# Designing a nanobody against 3-hydroxyisobutyrate dehydrogenase

The target is 3-hydroxyisobutyrate dehydrogenase from Coriobacteriales, possibly a single domain of it: MDKETLAYTASKVDEILAAPSASEDTKSFARAWKSAVTNGDDVDKATDTFLDAISEHRTTIDDLIAFAGSDVGKQVFGEEGANAMVAHSKKRKEAGAMFCDCAACRPCHELLHKFGREKADVYL

The starting nanobody, numbered sequentially like the target, is: QVQLVESGGGSVQAGGSLRLSCAASGNTSGIHYIGWFRQAPGKEREGVAALVLRYNFAYYADSVKGRFTVSLDNAKNTVYLQMNSLKPEDTALYYCAATRSLGYDFFDSPGAIDYWGQGTQVTVSA

Modelled complex:
Amino acid sequence: MDKETLAYTASKVDEILAAPSASEDTKSFARAWKSAVTNGDDVDKATDTFLDAISEHRTTIDDLIAFAGSDVGKQVFGEEGANAMVAHSKKRKEAGAMFCDCAACRPCHELLHKFGREKADVYL
Amino acid sequence: QVQLVESGGGSVQAGGSLRLSCAASGNTSGIHYIGWFRQAPGKEREGVAALVLRYNFAYYADSVKGRFTVSLDNAKNTVYLQMNSLKPEDTALYYCAATRSLGYDFFDSPGAIDYWGQGTQVTVSA
Repeated sequence: MDKETLAYTASKVDEILAAPSASEDTKSFARAWKSAVTNGDDVDKATDTFLDAISEHRTTIDDLIAFAGSDVGKQVFGEEGANAMVAHSKKRKEAGAMFCDCAACRPCHELLHKFGREKADVYL
Repeated sequence: QVQLVESGGGSVQAGGSLRLSCAASGNTSGIHYIGWFRQAPGKEREGVAALVLRYNFAYYADSVKGRFTVSLDNAKNTVYLQMNSLKPEDTALYYCAATRSLGYDFFDSPGAIDYWGQGTQVTVSA
């Protein structure tokens, strides 16, 4: 892995770790990647493992719309916030988006795109 | 695969307290909901308490709100149900349940639940 790609990946990993909406699973994957880099492990293998994990844990836009519109989602986001999230996500879906764009999900998708595993339009 | 094993059930007098545990093992990554259902004799299984793990958010059936508390110990992969001010109508078989689905209402869609425990009996005498 070249220096520019490593720096890009590390920056996105830091964004994931700082995101309030990142699940414990996603943070665990990100921490494992950082540990591998710090320990001088095989970074290319660690990156493939990390990308596989975040790809398996993607939140679909349909699931996000369904959750945000549910009674539970309204409790989590507040009624006004949940309604805004549903409206925003429906517009994104009409434009071709397939995945959640929150502060935790966006850097995951940017990494998947960077490494040729996703087109950019599925998460914008 | 995920295995869920409940414990902590038993008999108690009305007004008493019990704490249920649900130990989760296997591949627990990707679980979005984990929580508790119960089934009284002759009744349908109903949701009691659940955690939305991604948002660290607990929610409850109206009948147990203020009396029951669900919590998670990530280090032990164990979900707890603290049950206070117990009533005879809380008598039921209590099941731990978990799902990888986010878009379904956990309480209203038990058919979409991926993993169930075997259940633990709670009996509350008057």

Every structure and binding verdict here is a prediction from a computed interface, not a measurement.

## CDR1 and CDR2 against the target's helices

The starting nanobody is the current lead, and the first mutant changes S to T at position 29 and R to Y at position 54. It is predicted to bind far less tightly. In the lead, S29 grazes the target and R54 hydrogen-bonds to target T59. The mutant has no reliable docking arrangement, so loss of that bond is only a possible cause.

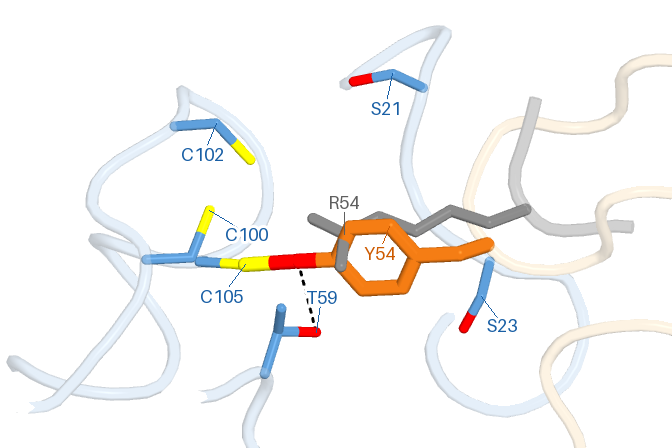
R to Y at position 54 near target S21, S23 and T59, with the old side chain gray, the new one orange and target residues blue. In every panel, a dashed line is a polar contact in that particular model; a bond that most other predictions lack is treated as absent in the text.

Replacing I with V at position 31, F with Q at position 57 and Y with E at position 59 renders the binder far less potent in the prediction. I31 only brushes target D25, but F57 rests against target Q75 and V76, and Y59 against target V72. The mutant cannot be placed with confidence. Polar side chains are plausibly poor substitutes for rings covering these valines.

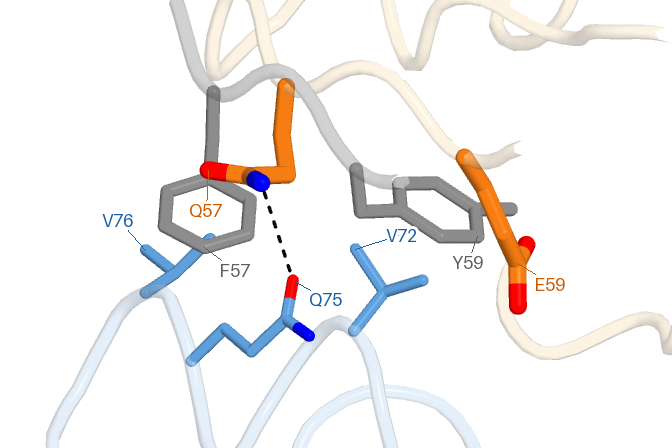
F to Q at position 57 and Y to E at position 59, with target V72, Q75 and V76.

With S to I at position 29 and G to A at position 103, the interface is expected to become stronger. Where the small serine hardly reaches target D25, F29 and H57, isoleucine nestles against them. Position 103 touches the target only lightly before and after, so added nonpolar bulk at 29 is the likelier explanation. This mutant becomes the current lead.

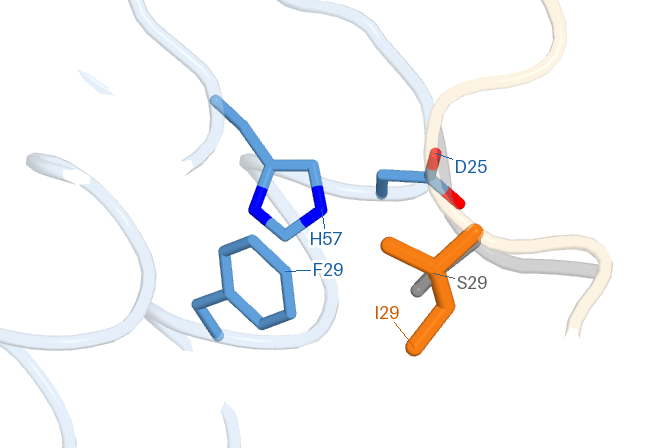
S to I at position 29, with target D25, F29 and H57.

The mutant with Y to V at position 33 and Y to K at position 55 is classed as strongly affinity-reducing by prediction. Y33 has little contact in the lead, whereas Y55 lies against target F67, V76 and F77. No dependable pose emerges for the mutant. A charged lysine probably suits that hydrophobic patch badly.

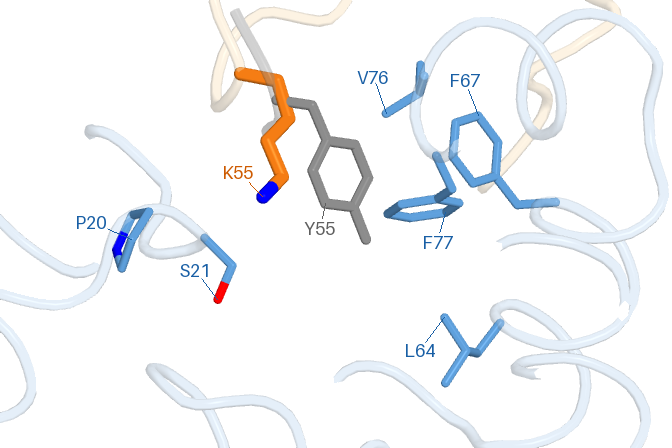
Y to K at position 55, laid onto the earlier design's pose, with target F67, V76 and F77.

Next come I to Y at position 29 and A back to G at position 103. Predicted binding is judged about equivalent, and the current lead stays. Tyrosine keeps the isoleucine's partners, reaches target T26 and A53, and hydrogen-bonds to T26 and, through its backbone, to target H57. Meanwhile, binder G30 loses its backbone bond to target D25. Position 29 appears to accept a large ring, and the alanine at 103 seems dispensable in its presence.

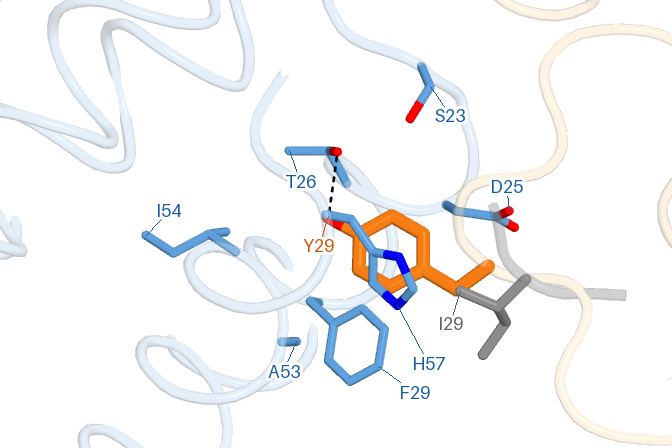
I to Y at position 29, with target D25, T26, F29, A53 and H57.

## The polar surface around target D25 and E56

A mutant combining H to K at position 32, L to K at position 53 and F to Q at position 107 is predicted to bind more tightly than the current lead. None of the old residues holds a lasting contact. Now K32 hydrogen-bonds to the backbone of target R58, and K53 forms a salt bridge with target D25, while Q107 stays unengaged. Binder I29 and G30 release D25, but binder N27 gains a bond to target E56. Long, positive side chains seem well matched to these oxygen atoms. All three replacements carry forward.

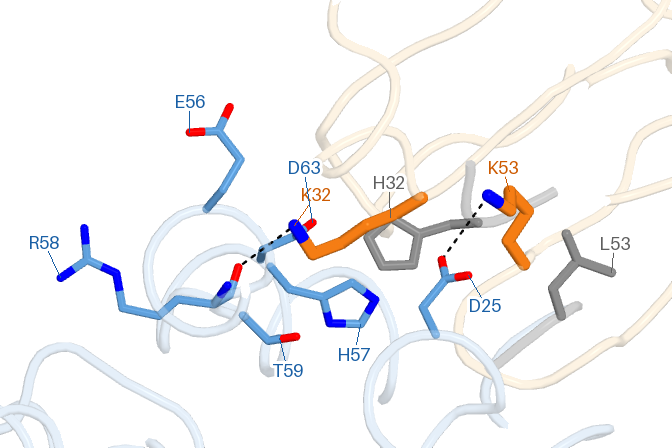
H to K at position 32 and L to K at position 53, with target D25 and R58.

Changing G to Q at position 30 and Y to A at position 55 makes the binder much less potent, as modelled. The nanobody docks differently: Q30 finds no stable partner, and A55 makes a backbone hydrogen bond to target S23. A methyl group cannot cover target F67, V76 and F77 as the tyrosine does, which may explain the shift.

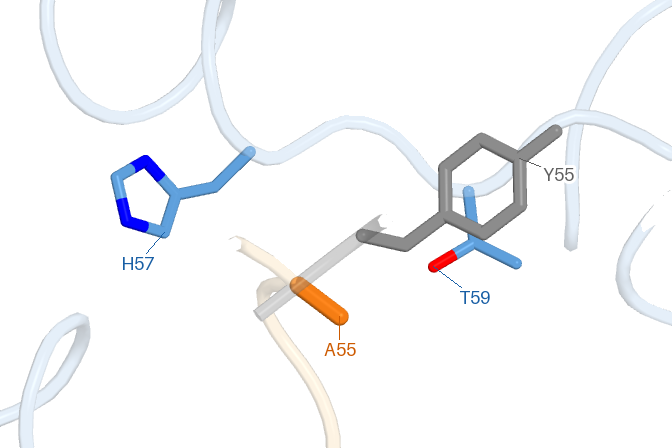
Y to A at position 55, with the old binder laid onto the new pose, near target H57 and T59.

## CDR3 and the surface around target F67

Under Y to H at position 33, R to K at position 100, D to P at position 105 and G to D at position 111, the computed interface becomes stronger. Previously disengaged, position 33 now meets target F67, and position 105 fits against target F67, S70 and V72. K100 forms a salt bridge with target E56, which the arginine only skims. D111 remains out of contact.

Nearby, binder L102 reaches target L64, and binder A103 gains a backbone-to-backbone hydrogen bond with target F67. Proline may both stiffen the loop and suit this largely nonpolar surface better than aspartate, although no replacement is tested alone. This mutant becomes the current lead.

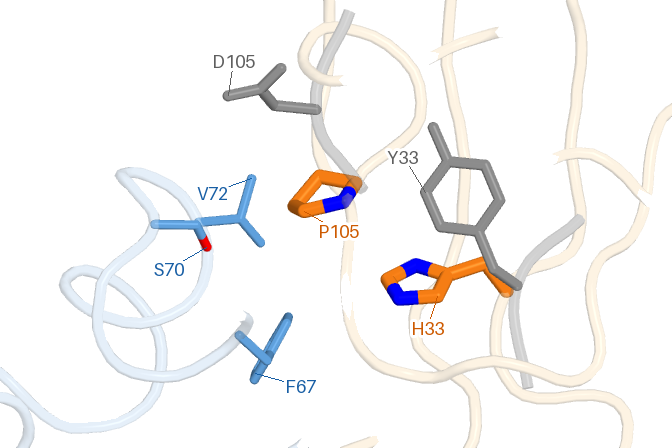
D to P at position 105 and Y to H at position 33, with target F67, S70 and V72.

The mutant with S to F at position 101 and L to Y at position 102 is predicted to be affinity-reducing. F101 leans on target D63 but cannot keep the serine's hydrogen bond to it. Y102 gains target T59 and D63 while giving up L64. Binder H33 and Y55 lose target F67, and the K100 salt bridge disappears, suggesting that the added bulk unsettles neighboring contacts.

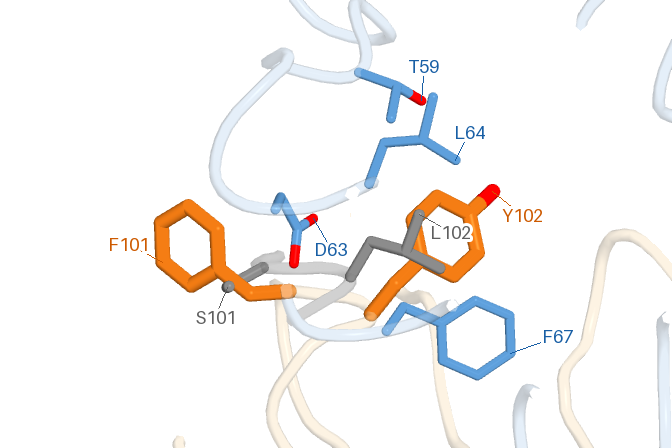
L to Y at position 102 and S to F at position 101, with target T59, D63, L64 and F67.

Another mutant carries F to I at position 57, Y to H at position 59 and L to F at position 102. Its predicted binding is judged worse. I57 loses target V72, though H59 retains it. F102 keeps the leucine's partners and adds target T59 and D63, but the K53 salt bridge breaks and I29 slips off target A53 and E56. Local gains apparently fail to offset losses elsewhere.

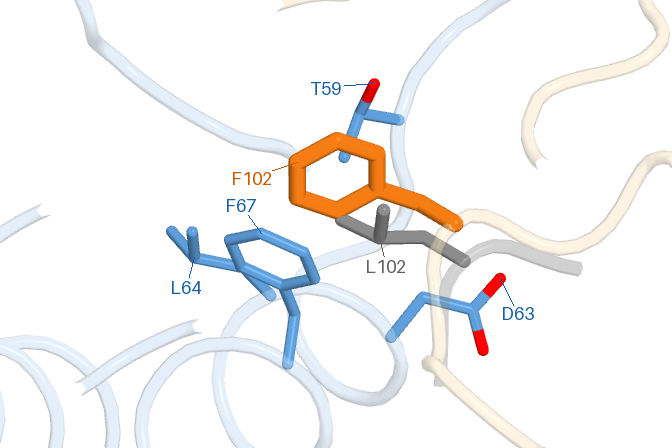
L to F at position 102, with target T59, D63, L64 and F67.

With K to I at position 53, L to I at position 102 and D to I at position 108, the complex is expected to be far less tight. I53 cannot form a salt bridge with target D25. I102, which branches closer to the backbone than leucine, trades target L64 for D63, and binder H33 loses target F67. Position 108 has little contact either way, so the other replacements are likelier causes.

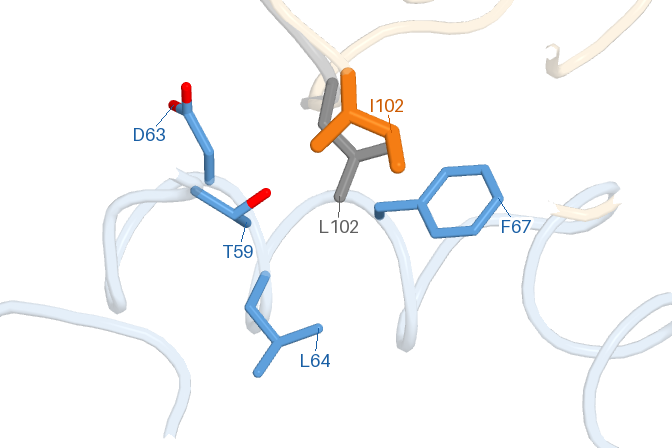
L to I at position 102, with target T59, D63, L64 and F67.

## Contacts across the three loops

Replacing I with L at position 29 and S with D at position 101 lowers the binder's predicted potency. Leucine keeps target F29 but loses A53 and E56. At 101, a hydrogen bond to target D63 gives way to two negative charges close together. Their repulsion could explain why binder L102, A103 and Y104 all lose contacts.

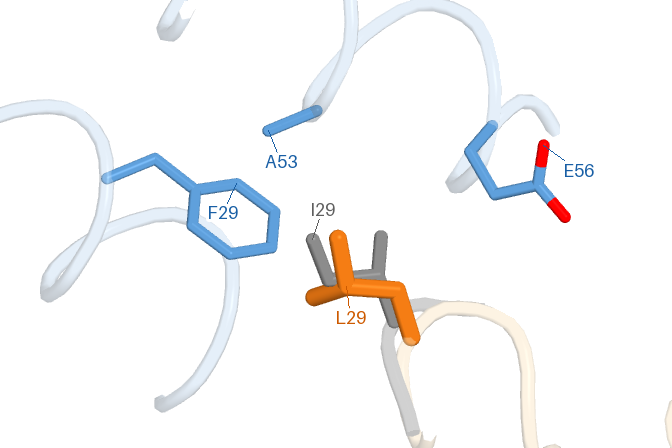
I to L at position 29, with target F29, A53 and E56.

Under R to G at position 54, Y to L at position 55 and Y to S at position 59, the modelled interface becomes far weaker. These replacements remove the side chain that bonds to target T59 and the rings that cover target F67, V76, F77 and V72. With no credible pose for the mutant, their effects cannot be separated.

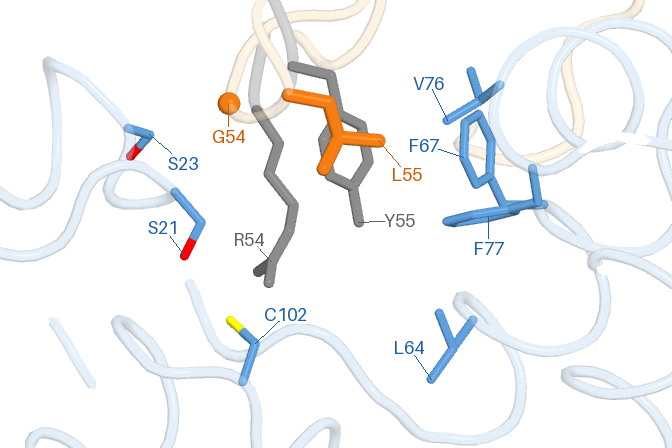
Y to L at position 55 and R to G at position 54, with target S21, S23, F67, V76 and F77.

The mutant with R to Y at position 54 and S to Y at position 101 is computed to be strongly affinity-reducing. Y54 lies against target H57 instead of bonding to T59, and Y101 only grazes target D63. The backbone bond from binder A103 to target F67 also goes. Tyrosine can donate a hydrogen bond, but its rigid ring probably holds the hydroxyl in the wrong place at these sites.

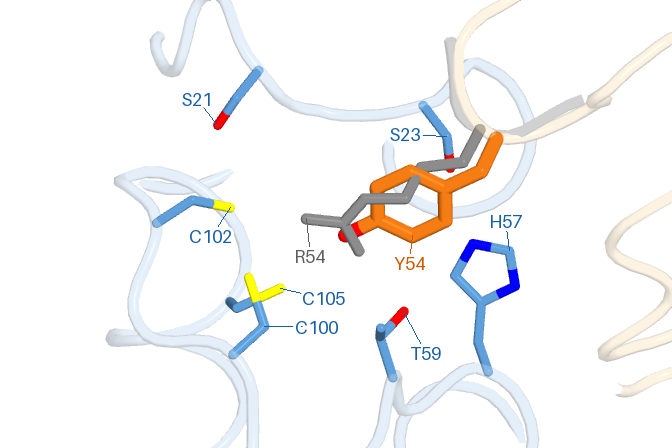
R to Y at position 54, with target S21, S23, H57 and T59.

For G to N at position 30 and Y to D at position 59, predicted binding is judged worse. Unlike glycine, N30 hydrogen-bonds to target E56, but binder K100 loses its salt bridge to that residue, perhaps through competition. D59 still touches target V72, though a carboxylate is a poor companion for valine. Binder A103 also loses its hold on target D63 and F67.

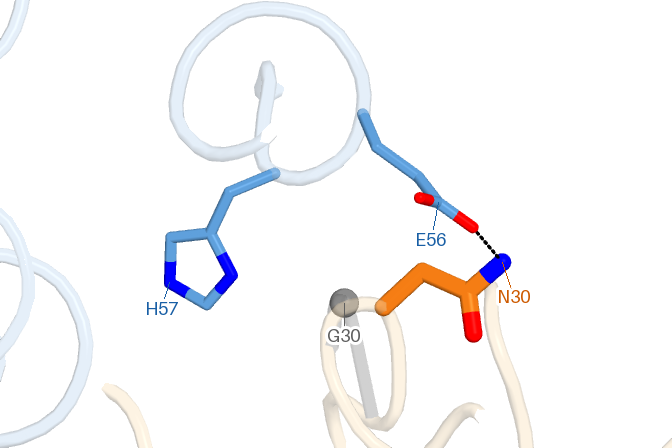
G to N at position 30, with target E56 and H57.

A mutant with G to A at position 30, Y to L at position 55, F to M at position 57 and L to M at position 102 is predicted to bind far less tightly than the current lead. A30 adds no contact. L55 loses target F67, M57 loses target V72 and Q75, and M102 loses target L64. The K100 salt bridge is gone too. All four new side chains are nonpolar, which suggests that shape matters as well as hydrophobicity.

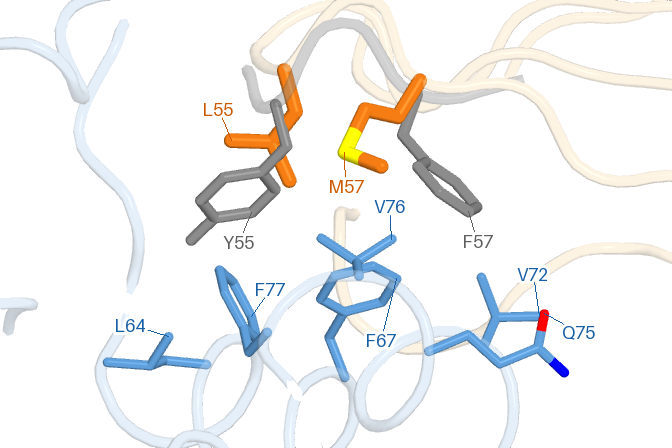
Y to L at position 55 and F to M at position 57, with target F67, V72, Q75, V76 and F77.

## What the target wants from a binder

The best design carries I29, K32, H33, K53, K100, A103, P105, Q107 and D111, and is predicted to bind far better than the start, with a confidently modelled interface: QVQLVESGGGSVQAGGSLRLSCAASGNTIGIKHIGWFRQAPGKEREGVAALVKRYNFAYYADSVKGRFTVSLDNAKNTVYLQMNSLKPEDTALYYCAATKSLAYPFQDSPDAIDYWGQGTQVTVSA

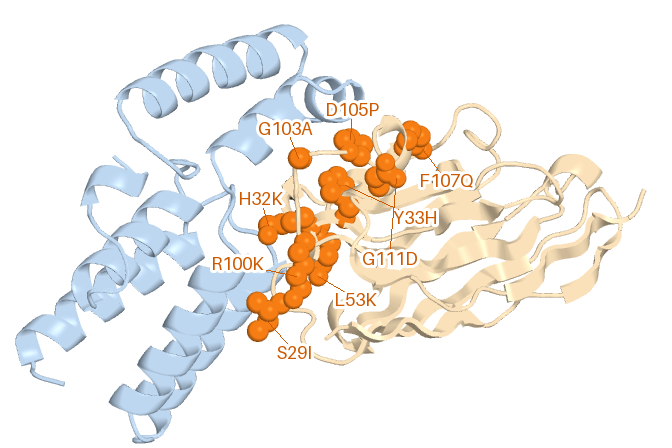
The whole final complex, with the target pale blue, the binder pale orange and side chains that differ from the start as orange spheres.

The predictions favor broad coverage of the hydrophobic surface formed by target L64, F67, V72, V76 and F77. Aromatic Y55, F57 and Y59 supply much of it, helped by V52, H33, L102 and P105. Binder position 29 suits a substantial side chain, isoleucine or tyrosine, against target F29 and A53.

Around these patches, the predictions favor matched polar partners: binder K53 for target D25, K100 for target E56, K32 for the backbone of target R58, R54 for target T59, and a small S101 for target D63.

They disfavor shrinking or charging the CDR2 aromatics, putting a ring at 54, placing a ring or an acid at 101, enlarging G30 and replacing L102. Since replacements always come in groups here, these preferences are inferences. Throughout, an added contact counts for little when the mutant gives up established ones elsewhere.